# Recognition of ribosomal protein mS25 by an antibody Fv

The target is small ribosomal subunit protein mS25: MPMKGRFPVRRTLQYLGQGGVVFKDAVKVMTVNYNTHGERGEGARKFVFFNVPQIQYRNPWVQIMLFKNMTPSPFLRFYLGA

The starting Fv, numbered sequentially along each chain: VH: EVKLDETGGGLVQPGRPMKLSCVASGFDFEFLDMNWVRQSPEKGLEWVAQINGAQYNYETYYSDSVKGRFTISRDDSKSSVYLQMNNLRVEDMGIYYCTGIYVVRVYWGQGTSVTVSS VL: DVVMTQTPLSLPVSLGDQASISCRSSQSLDNINGLYIFRWYLQKPGQSPKVLIYKESVLASGVPDRFSGSGSGTDFTLKISRVEAEDLGVYFCSQSSISSLTFGGGTKLEIK

Backbone model:
């Protein structure tokens, strides 16, 4: 659901700075598989919408890749090194 | 890997239109805030226009130098952003870059050249 | 509009020198009720700009530690402890927000 208005609180520096996830330098890529529909996928959808922006803010060196509606169940993967 | 590929540049006469396109891959395009940035020897890097992703309701913004002449748009189903440039002027010439922004991360294309000459 | 003012515009150096580049924004980038992201870029001839430093001081992947960034609010500095040939090019500071993207005028780092 797109947000209304000019800039919601969840996209401010205040919100983005609240994230607690800081990866070790060895983490280079995080991929997220998620689905936009289905009852079992709600947690992953919330993670993508609310948490991934905070993670990107705190971990600028990490390339985050989002893949929607490609697998029956959501999952995360992490890739280390070059 | 996120990749951006611009097309549509070339030679155009003053007063005429031109449309640029940019195709993205390797990222969920609806989350990218997309921009056009141009570069000339006289003005360096100059922001032209922005269209936000879904999280900012696809809002558009324009630099004062192009308001009323240029229109940015996107088609998320094609992972594409466009720049319709009307009434081109000599001062509009330069290399046009497509950029995608996700929070702190920024992705750049290779650029497409726009020459405005009679 | 957030205006980014960069000095110097040209910085001739010998290899091995220290280099320092300054950037000032017309308004503070610390406003936590908005979103303002500061970056440094390096552009080499024939290439698009590449991010060198995120968020004032975080080095991008593959950037050597002779590069450093500092500053906050309106004043930002990029330093190179020992310039190498691969560091030559044009450096840009930049800010992005939800509604604009603006750049400094650039600093050309070149051999004296």
């Amino acid at each position: 659901m797109p947000m209304k208005g000019r800039f919601p609180v969840r996209r401010t520096l205040q919100y983005l700075g609240q994230g607690g996830v800081v990866f070790k330098d060895a983490v280079k890529v995080m991929t997220v598989n998620y689905n936009t529909h289905g009852e079992r996928g709600e947690g992953a959808r919330k993670f993508v919408f609310f948490n991934v922006p905070q993670i990107q803010y705190r971990n600028p060196w990490v390339q985050i890749m989002l893949f929607k509606n490609m697998t029956p169940s959501p999952f995360l993967r992490f890739y280390l090194g070059a | 890997e996120v990749k951006l590929d611009e097309t549509g540049g070339g030679l155009v006469q003053p007063g005429r239109p031109m449309k640029l396109s940019c195709v993205a891959s390797g990222f969920d395009f609806e989350f990218l805030d997309m921009n056009w940035v141009r570069q000339s020897p006289e003005k360096g890097l100059e922001w032209v226009a922005q269209i936000n992703g879904a999280q900012y309701n696809y809002e558009t913004y324009y630099s004062d130098s192009v308001k009323g002449r240029f229109t940015i748009s996107r088609d998320d189903s094609k992972s594409s952003v466009y720049l319709q440039m009307n009434n081109l002027r000599v001062e509009d010439m330069g290399i046009y870059y497509c950029t995608g922004i996700y929070v702190v991360r920024v992705y750049w294309g290779q650029g497409t050249s726009v020459t405005v000459s009679s | 509009d957030v205006v980014m003012t960069q000095t110097p515009l040209s910085l001739p150096v010998s290899l091995g020198d220290q280099a320092s580049i300054s950037c000032r924004s017309s308004q503070s980038l610390d406003n936590i009720n908005g979103l303002y992201i500061f970056r440094w870029y390096l552009q080499k001839p024939g290439q698009s700009p590449k991010v060198l430093i995120y968020k004032e001081s975080v080095l991008a992947s593959g950037v050597p530690d002779r590069f450093s960034g500092s500053g906050s609010g309106t004043d930002f500095t990029l330093k190179i402890s020992r310039v190498e040939a691969e560091d030559l090019g044009v450096y840009f500071c930049s800010q992005s927000s939800i509604s604009s993207l603006t750049f400094g005028g650039g600093t050309k780092l070149e051999i004296k």

All structures here are modeled, and every effect on binding is a prediction drawn from them, not a measurement.

## The target's Lys68 strand and Leu13 helix

Round 1 puts lysine in place of VH Asp28 and phenylalanine in place of VL Asn31, and predicted binding is far weaker. The variant has no reliable pose, so the starting design remains the reference. There, Asp28 hydrogen-bonds to target Tyr34 and forms a salt bridge with target Lys68, while Asn31 only grazes target Leu13. Charge reversal beside Lys68 is a likely cause, though the edits are not separated.

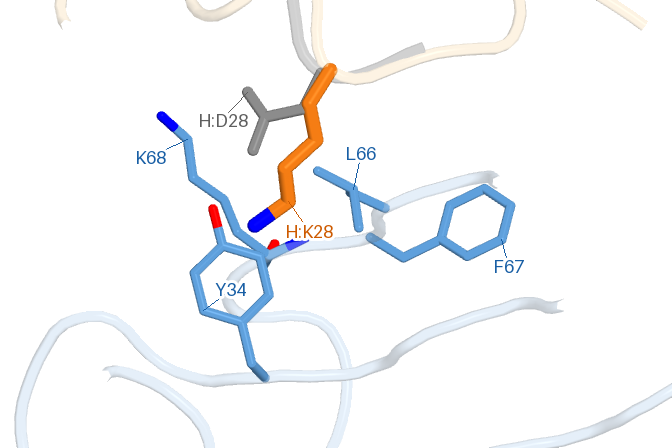
Lysine (orange) in place of VH Asp28 (gray), with the variant laid onto the earlier pose, beside target Tyr34, Leu66 and Lys68 (blue). Dashes in these pictures mark polar contacts in a single prediction; only those that persist from model to model count as bonds in the text.

In round 2, tryptophan replaces both VH Val103 and VL Leu35. The design ranks far lower, again without a dependable pose. In the reference, Val103 sits against target Leu16, Pro53, Gln56 and Tyr57, and Leu35 against target Leu13. Either site may lack room for an indole ring.

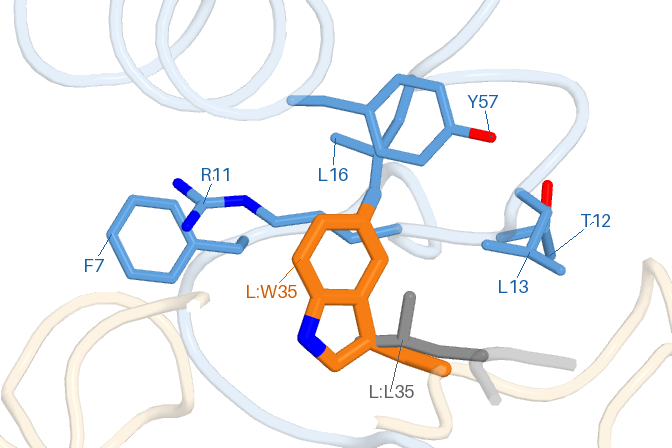
Tryptophan in place of VL Leu35, near target Arg11, Leu13 and Leu16.

## CDR-L1 and the surface around target Pro60

Round 3 places phenylalanine at VL Tyr36 and VL Tyr54, and the ranking is essentially unchanged. Residue 36 still brushes target Leu13, and framework residue 54 still rests on target Pro60. Neither hydroxyl appears to matter much, and the reference stays.

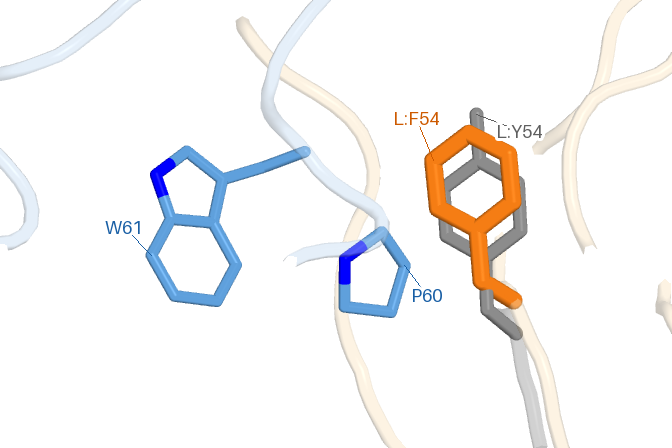
Phenylalanine in place of VL Tyr54, beside target Pro60 and Trp61.

With isoleucine in place of VH Val103 and phenylalanine again in place of VL Tyr36, round 4 ranks level with the reference and is not adopted. Isoleucine keeps the valine's partners, Phe36 stays peripheral, and VH Val2 gains a backbone hydrogen bond to target Gln63. Position 103 seems to accept a slightly larger branched side chain.

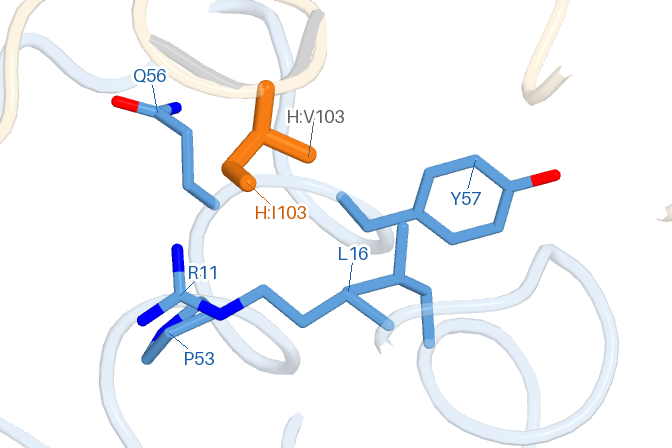
Isoleucine in place of VH Val103, among target Leu16, Pro53, Gln56 and Tyr57.

Round 5 introduces valine in place of VL Gly34 and asparagine in place of VL Tyr36. Predicted binding is stronger, and this design becomes the reference. Residue 34 keeps its backbone hydrogen bond with target Leu13, residue 36 remains marginal, and VH Tyr58 now reaches target Lys4. The local contacts do not explain the gain, which may reflect a better-organized loop.

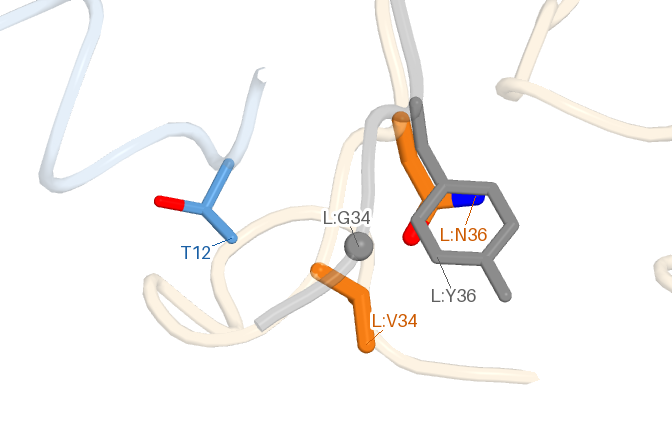
Valine in place of VL Gly34 and asparagine in place of VL Tyr36, with target Thr12.

Glycine in place of VL Asn36, with phenylalanine in place of VL Tyr54, makes round 6 rank far worse. Both positions keep their contacts, but VL Ile32 loses its backbone hydrogen bond and packing with target Gln14, and VH Tyr58 leaves target Lys4. Since Phe54 was tolerated earlier, suspicion falls on the glycine, which may loosen CDR-L1.

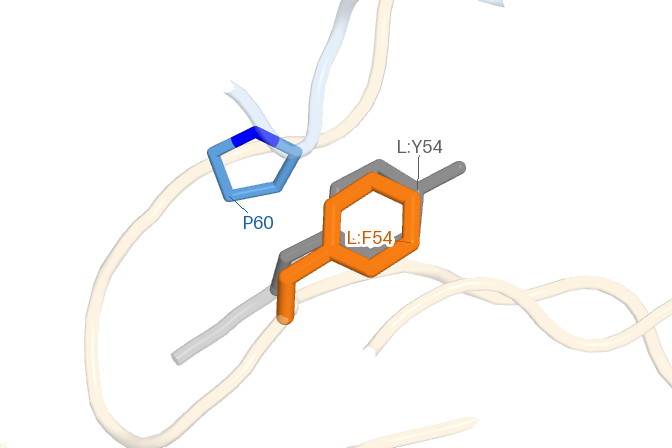
Phenylalanine in place of VL Tyr54, beside target Pro60.

Round 7 tries methionine in place of VH Val103 and phenylalanine in place of VL Asn36. It is predicted to bind far worse, and no trustworthy pose emerges. The long, flexible methionine may fit poorly where valine and isoleucine sit comfortably. However, the edit at 36 also removes part of the round 5 change, so the cause is uncertain.

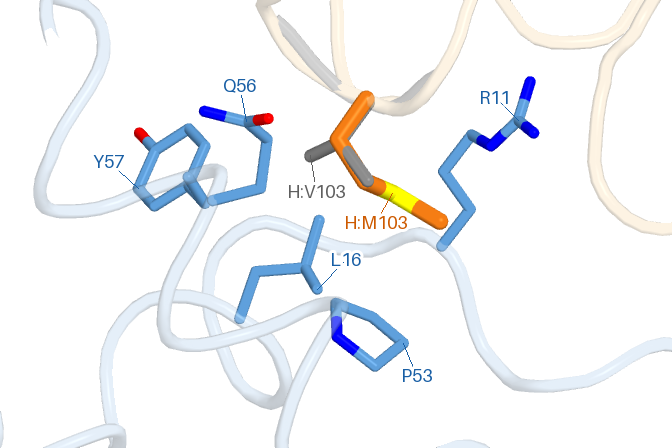
Methionine in place of VH Val103, near target Leu16, Pro53 and Tyr57.

In round 8, proline in place of VH Gly26 and alanine in place of VL Val34 leave the ranking about where it was, and the reference holds. Residue 26 still just skims target Met65. Alanine keeps the bond to target Leu13, as expected for a contact made through the backbone.

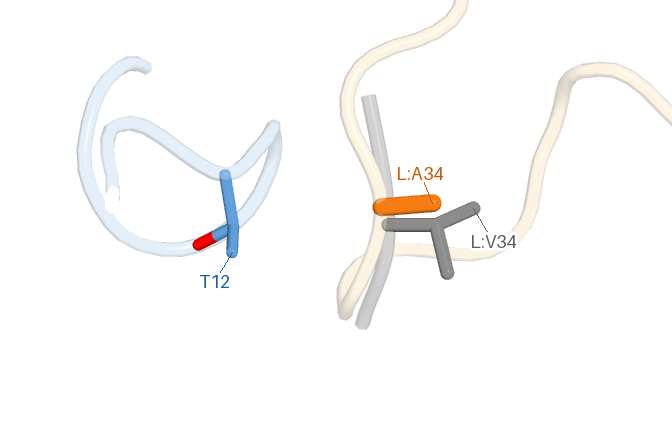
Alanine in place of VL Val34, with target Thr12.

## Around target Arg11 and Lys68

Round 9 puts aspartate in place of VH Glu30 and glutamate in place of VH Gln55. The design ranks higher and becomes the reference. Asp30 preserves the salt bridge to target Lys68. Whereas Gln55 hardly met target Val9 and Arg11, Glu55 lies against both and forms a salt bridge with the arginine. VL Leu35 also gains target Leu16, while VH Tyr58 leaves target Lys4. The new charge pair is a plausible source of the gain, although neither edit is tested alone.

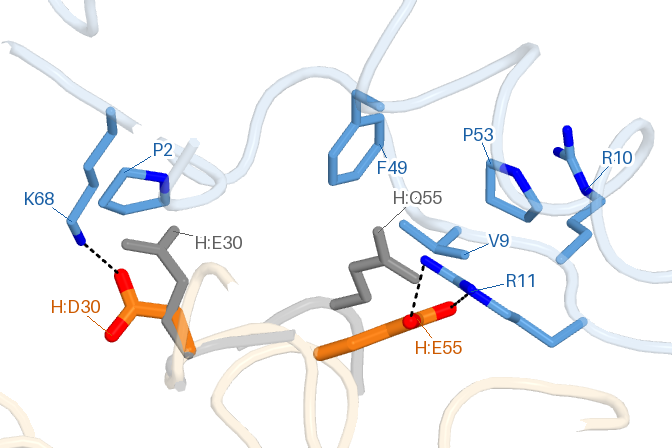
Glutamate in place of VH Gln55 and aspartate in place of VH Glu30, with target Val9, Arg11 and Lys68.

Round 10 restores glutamate in place of VH Asp30 and puts proline in place of VL Leu35; predicted binding is weaker. The bridge to target Lys68 survives. Proline, however, trades the leucine's contacts with target Arg11, Leu13 and Leu16 for target Phe7, and VL Val34 loses its backbone bond to Leu13. This points to distortion of CDR-L1 by the proline.

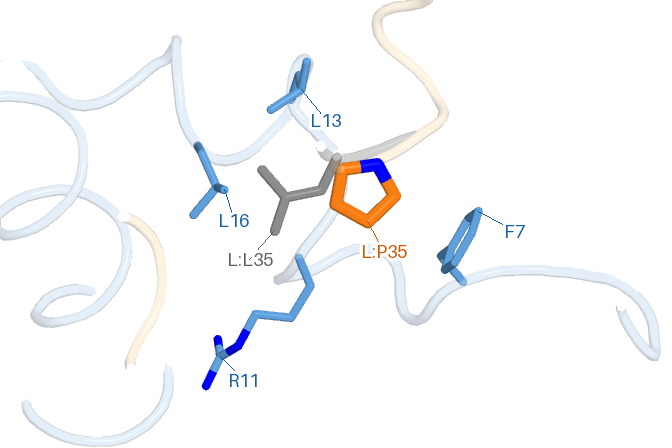
Proline in place of VL Leu35, near target Phe7, Arg11, Leu13 and Leu16.

Serine in place of VH Asp28 and threonine in place of VH Val104 give round 11 a lower rank. Serine keeps the backbone bond to target Leu66 but gives up target Tyr34 and Lys68, and VH Phe27 loses target Ile64 and Leu66. Thr104 stays on target Pro60 and adds a hydrogen bond to the backbone of target Gln56, apparently too little to offset the missing carboxylate.

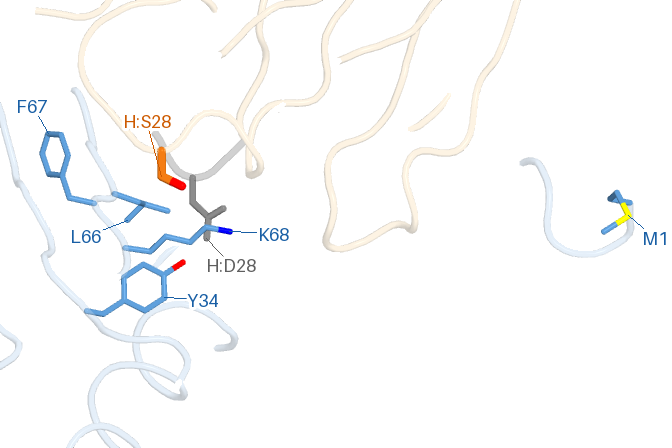
Serine in place of VH Asp28, beside target Tyr34, Leu66 and Lys68.

Round 12, with arginine in place of VH Asp28 and phenylalanine in place of VL Leu29, is predicted to bind far worse. Arginine brings a positive charge close to target Lys68 and forfeits the hydrogen bonds to target Tyr34 and Leu66. Residue 29 barely reaches target Leu13 in either form. Together with rounds 1 and 11, this suggests that losing the acid is costly and reversing its charge more so.

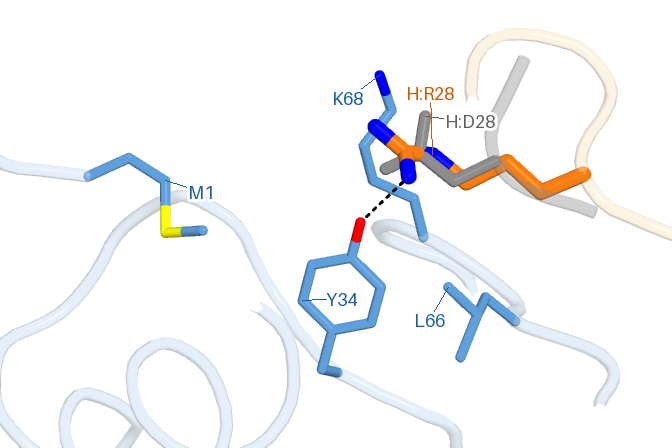
Arginine in place of VH Asp28, beside target Tyr34, Leu66 and Lys68.

In round 13, serine takes the place of VL Ile32 and tyrosine that of VL Asn33, and the design ranks worse. Serine retains the backbone bond to target Leu13 but loses both the bond and the packing with target Gln14, while residue 33 remains at the fringe. New salt bridges, from VH Asp33 to target Arg11 and VH Glu55 to target Arg10, do not seem to compensate.

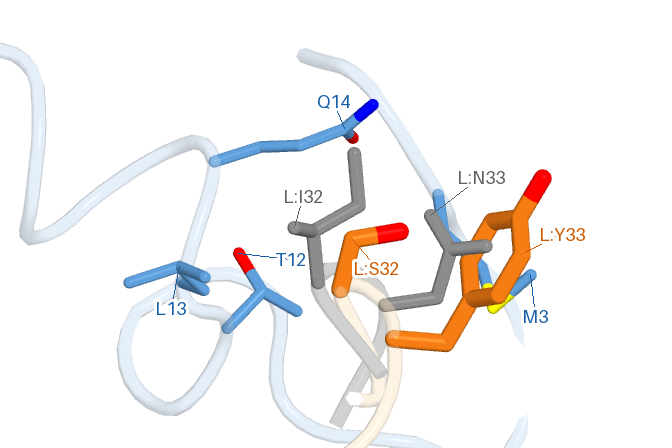
Serine in place of VL Ile32 and tyrosine in place of VL Asn33, near target Thr12, Leu13 and Gln14.

## The hydrophobic face around target Ile64 and Leu66

Round 14 sets tyrosine in place of VH Phe31 and arginine in place of VH Tyr102. Predicted binding is much weaker. Tyr31 holds target Val48 and Leu66 but loses Met1 and Phe49. Arg102 abandons target Val52, Pro53 and Gln56, instead touching Leu66 and hydrogen-bonding to the backbone of Ile64, while VH Phe27 loses both those residues. A charged chain probably substitutes poorly for a ring on this largely nonpolar surface.

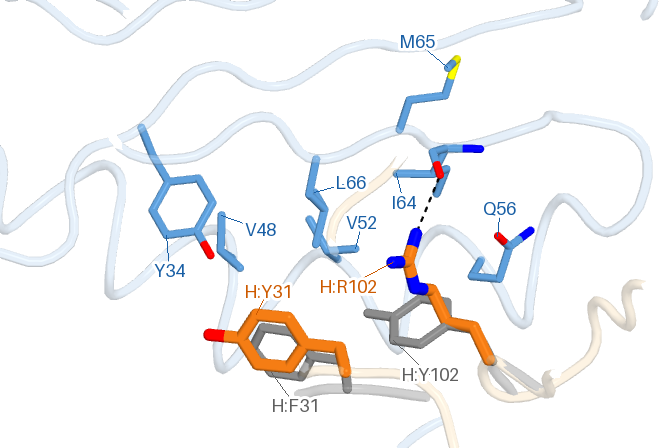
Tyrosine in place of VH Phe31 and arginine in place of VH Tyr102, near target Val48, Val52, Ile64 and Leu66.

Asparagine in place of VH Gly26 and methionine in place of VH Arg105 rank lower in round 15. Residue 26 stays marginal. Methionine lies against target Gln56, Gln63 and Ile64 and bonds to Gln56 through its backbone, but the arginine's hydrogen bonds to the backbone of target Pro60 and Trp61 are gone. A nonpolar side chain cannot supply them, which may explain the decline.

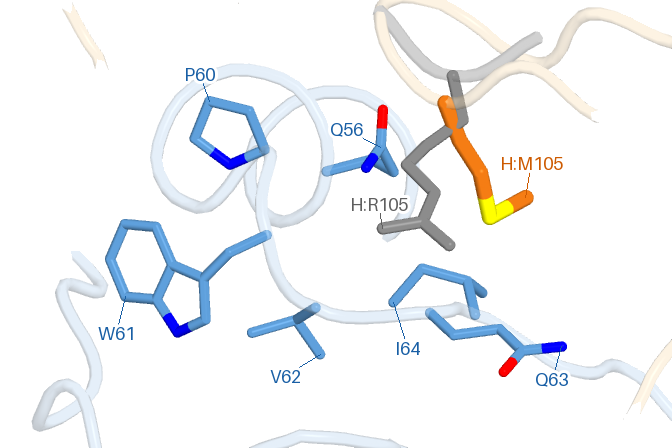
Methionine in place of VH Arg105, near target Gln56, Pro60, Trp61 and Gln63.

Round 16 puts tryptophan in place of VH Phe31 and arginine in place of VH Tyr56, with no appreciable change in rank, so the reference stands. Tryptophan keeps target Val48, Phe49 and Leu66, loses Met1 and adds a hydrogen bond to Tyr34. Arg56 gives up most of the tyrosine's contact with target Arg11. Both edits may be mild, or their effects may cancel.

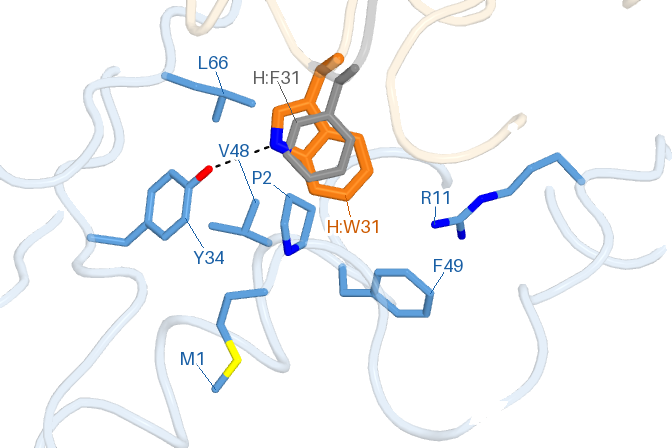
Tryptophan in place of VH Phe31, among target Tyr34, Val48, Phe49 and Leu66.

With tyrosine in place of VH Phe27 and phenylalanine in place of VL Leu35, round 17 is predicted to bind worse. Tyr27 keeps target Ile64 and Met65 but loses Leu66, and Phe35 keeps target Arg11 and Leu16 but loses Leu13. Either lost hydrophobic contact could account for the result.

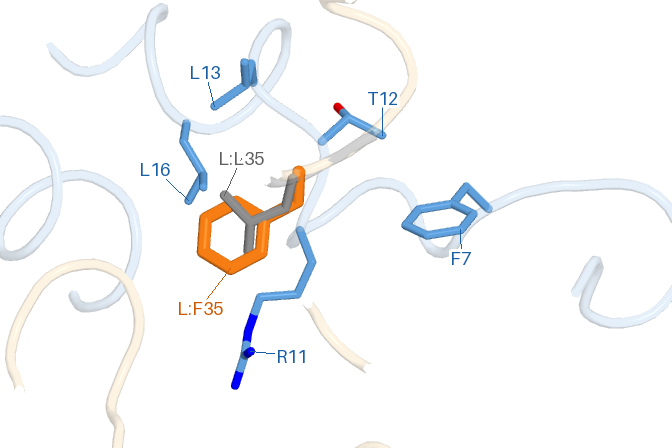
Phenylalanine in place of VL Leu35, near target Arg11, Leu13 and Leu16.

Round 18 has tryptophan in place of VH Phe27 and alanine in place of VL Asn33, and it ranks lower. Tryptophan retains only target Met65, losing Ile64 and Leu66, while residue 33 remains peripheral near target Thr12. As with tyrosine, the larger side chain seems to fit this strand less well than phenylalanine.

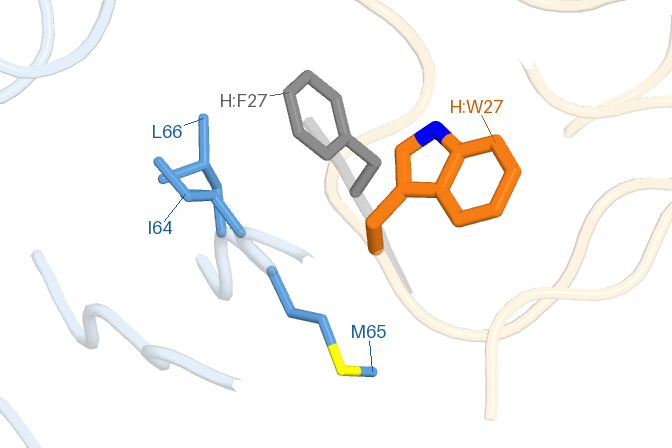
Tryptophan in place of VH Phe27, beside target Ile64, Met65 and Leu66.

## The interface as a whole

The best design is that of round 9, carrying VH Asp30 and Glu55 with VL Val34 and Asn36. It ranks far higher than the start, and its modeled interface is moderately confident.

Its sequence: VH: EVKLDETGGGLVQPGRPMKLSCVASGFDFDFLDMNWVRQSPEKGLEWVAQINGAEYNYETYYSDSVKGRFTISRDDSKSSVYLQMNNLRVEDMGIYYCTGIYVVRVYWGQGTSVTVSS VL: DVVMTQTPLSLPVSLGDQASISCRSSQSLDNINVLNIFRWYLQKPGQSPKVLIYKESVLASGVPDRFSGSGSGTDFTLKISRVEAEDLGVYFCSQSSISSLTFGGGTKLEIK

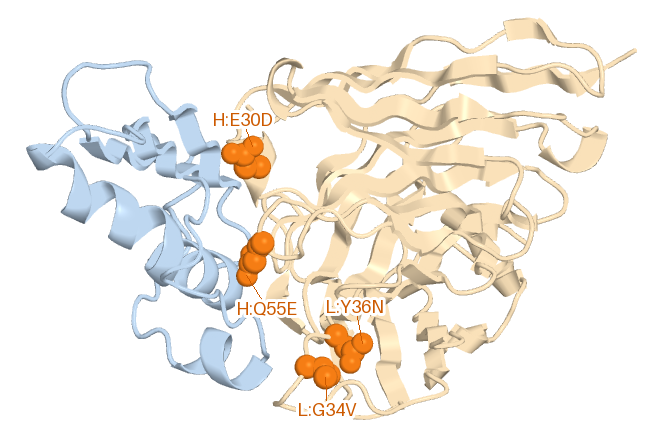
The final complex, with the target pale blue, the Fv pale orange and side chains that differ from the start as orange spheres.

Because the edits come in pairs, preferences at single positions are inferences. The predictions favor acids facing the target's basic residues: aspartate at VH 28 and an acid at VH 30 for Lys68, and glutamate at VH 55 for Arg11. On the target's nonpolar face they favor phenylalanine at VH 27, phenylalanine or tryptophan at VH 31, tyrosine at VH 102, and valine or isoleucine at VH 103. Arginine at VH 105 supplies hydrogen bonds to the backbone of target Pro60 and Trp61.

In CDR-L1, the models favor VL Ile32 and Leu35, with valine or alanine at 34 and asparagine at 36, in a loop that keeps its backbone bonds to target Leu13 and Gln14. They argue against positive charge at VH 28 or 102, larger rings at VH 27, long or bulky side chains at VH 103, proline or aromatics at VL 35, and glycine at VL 36.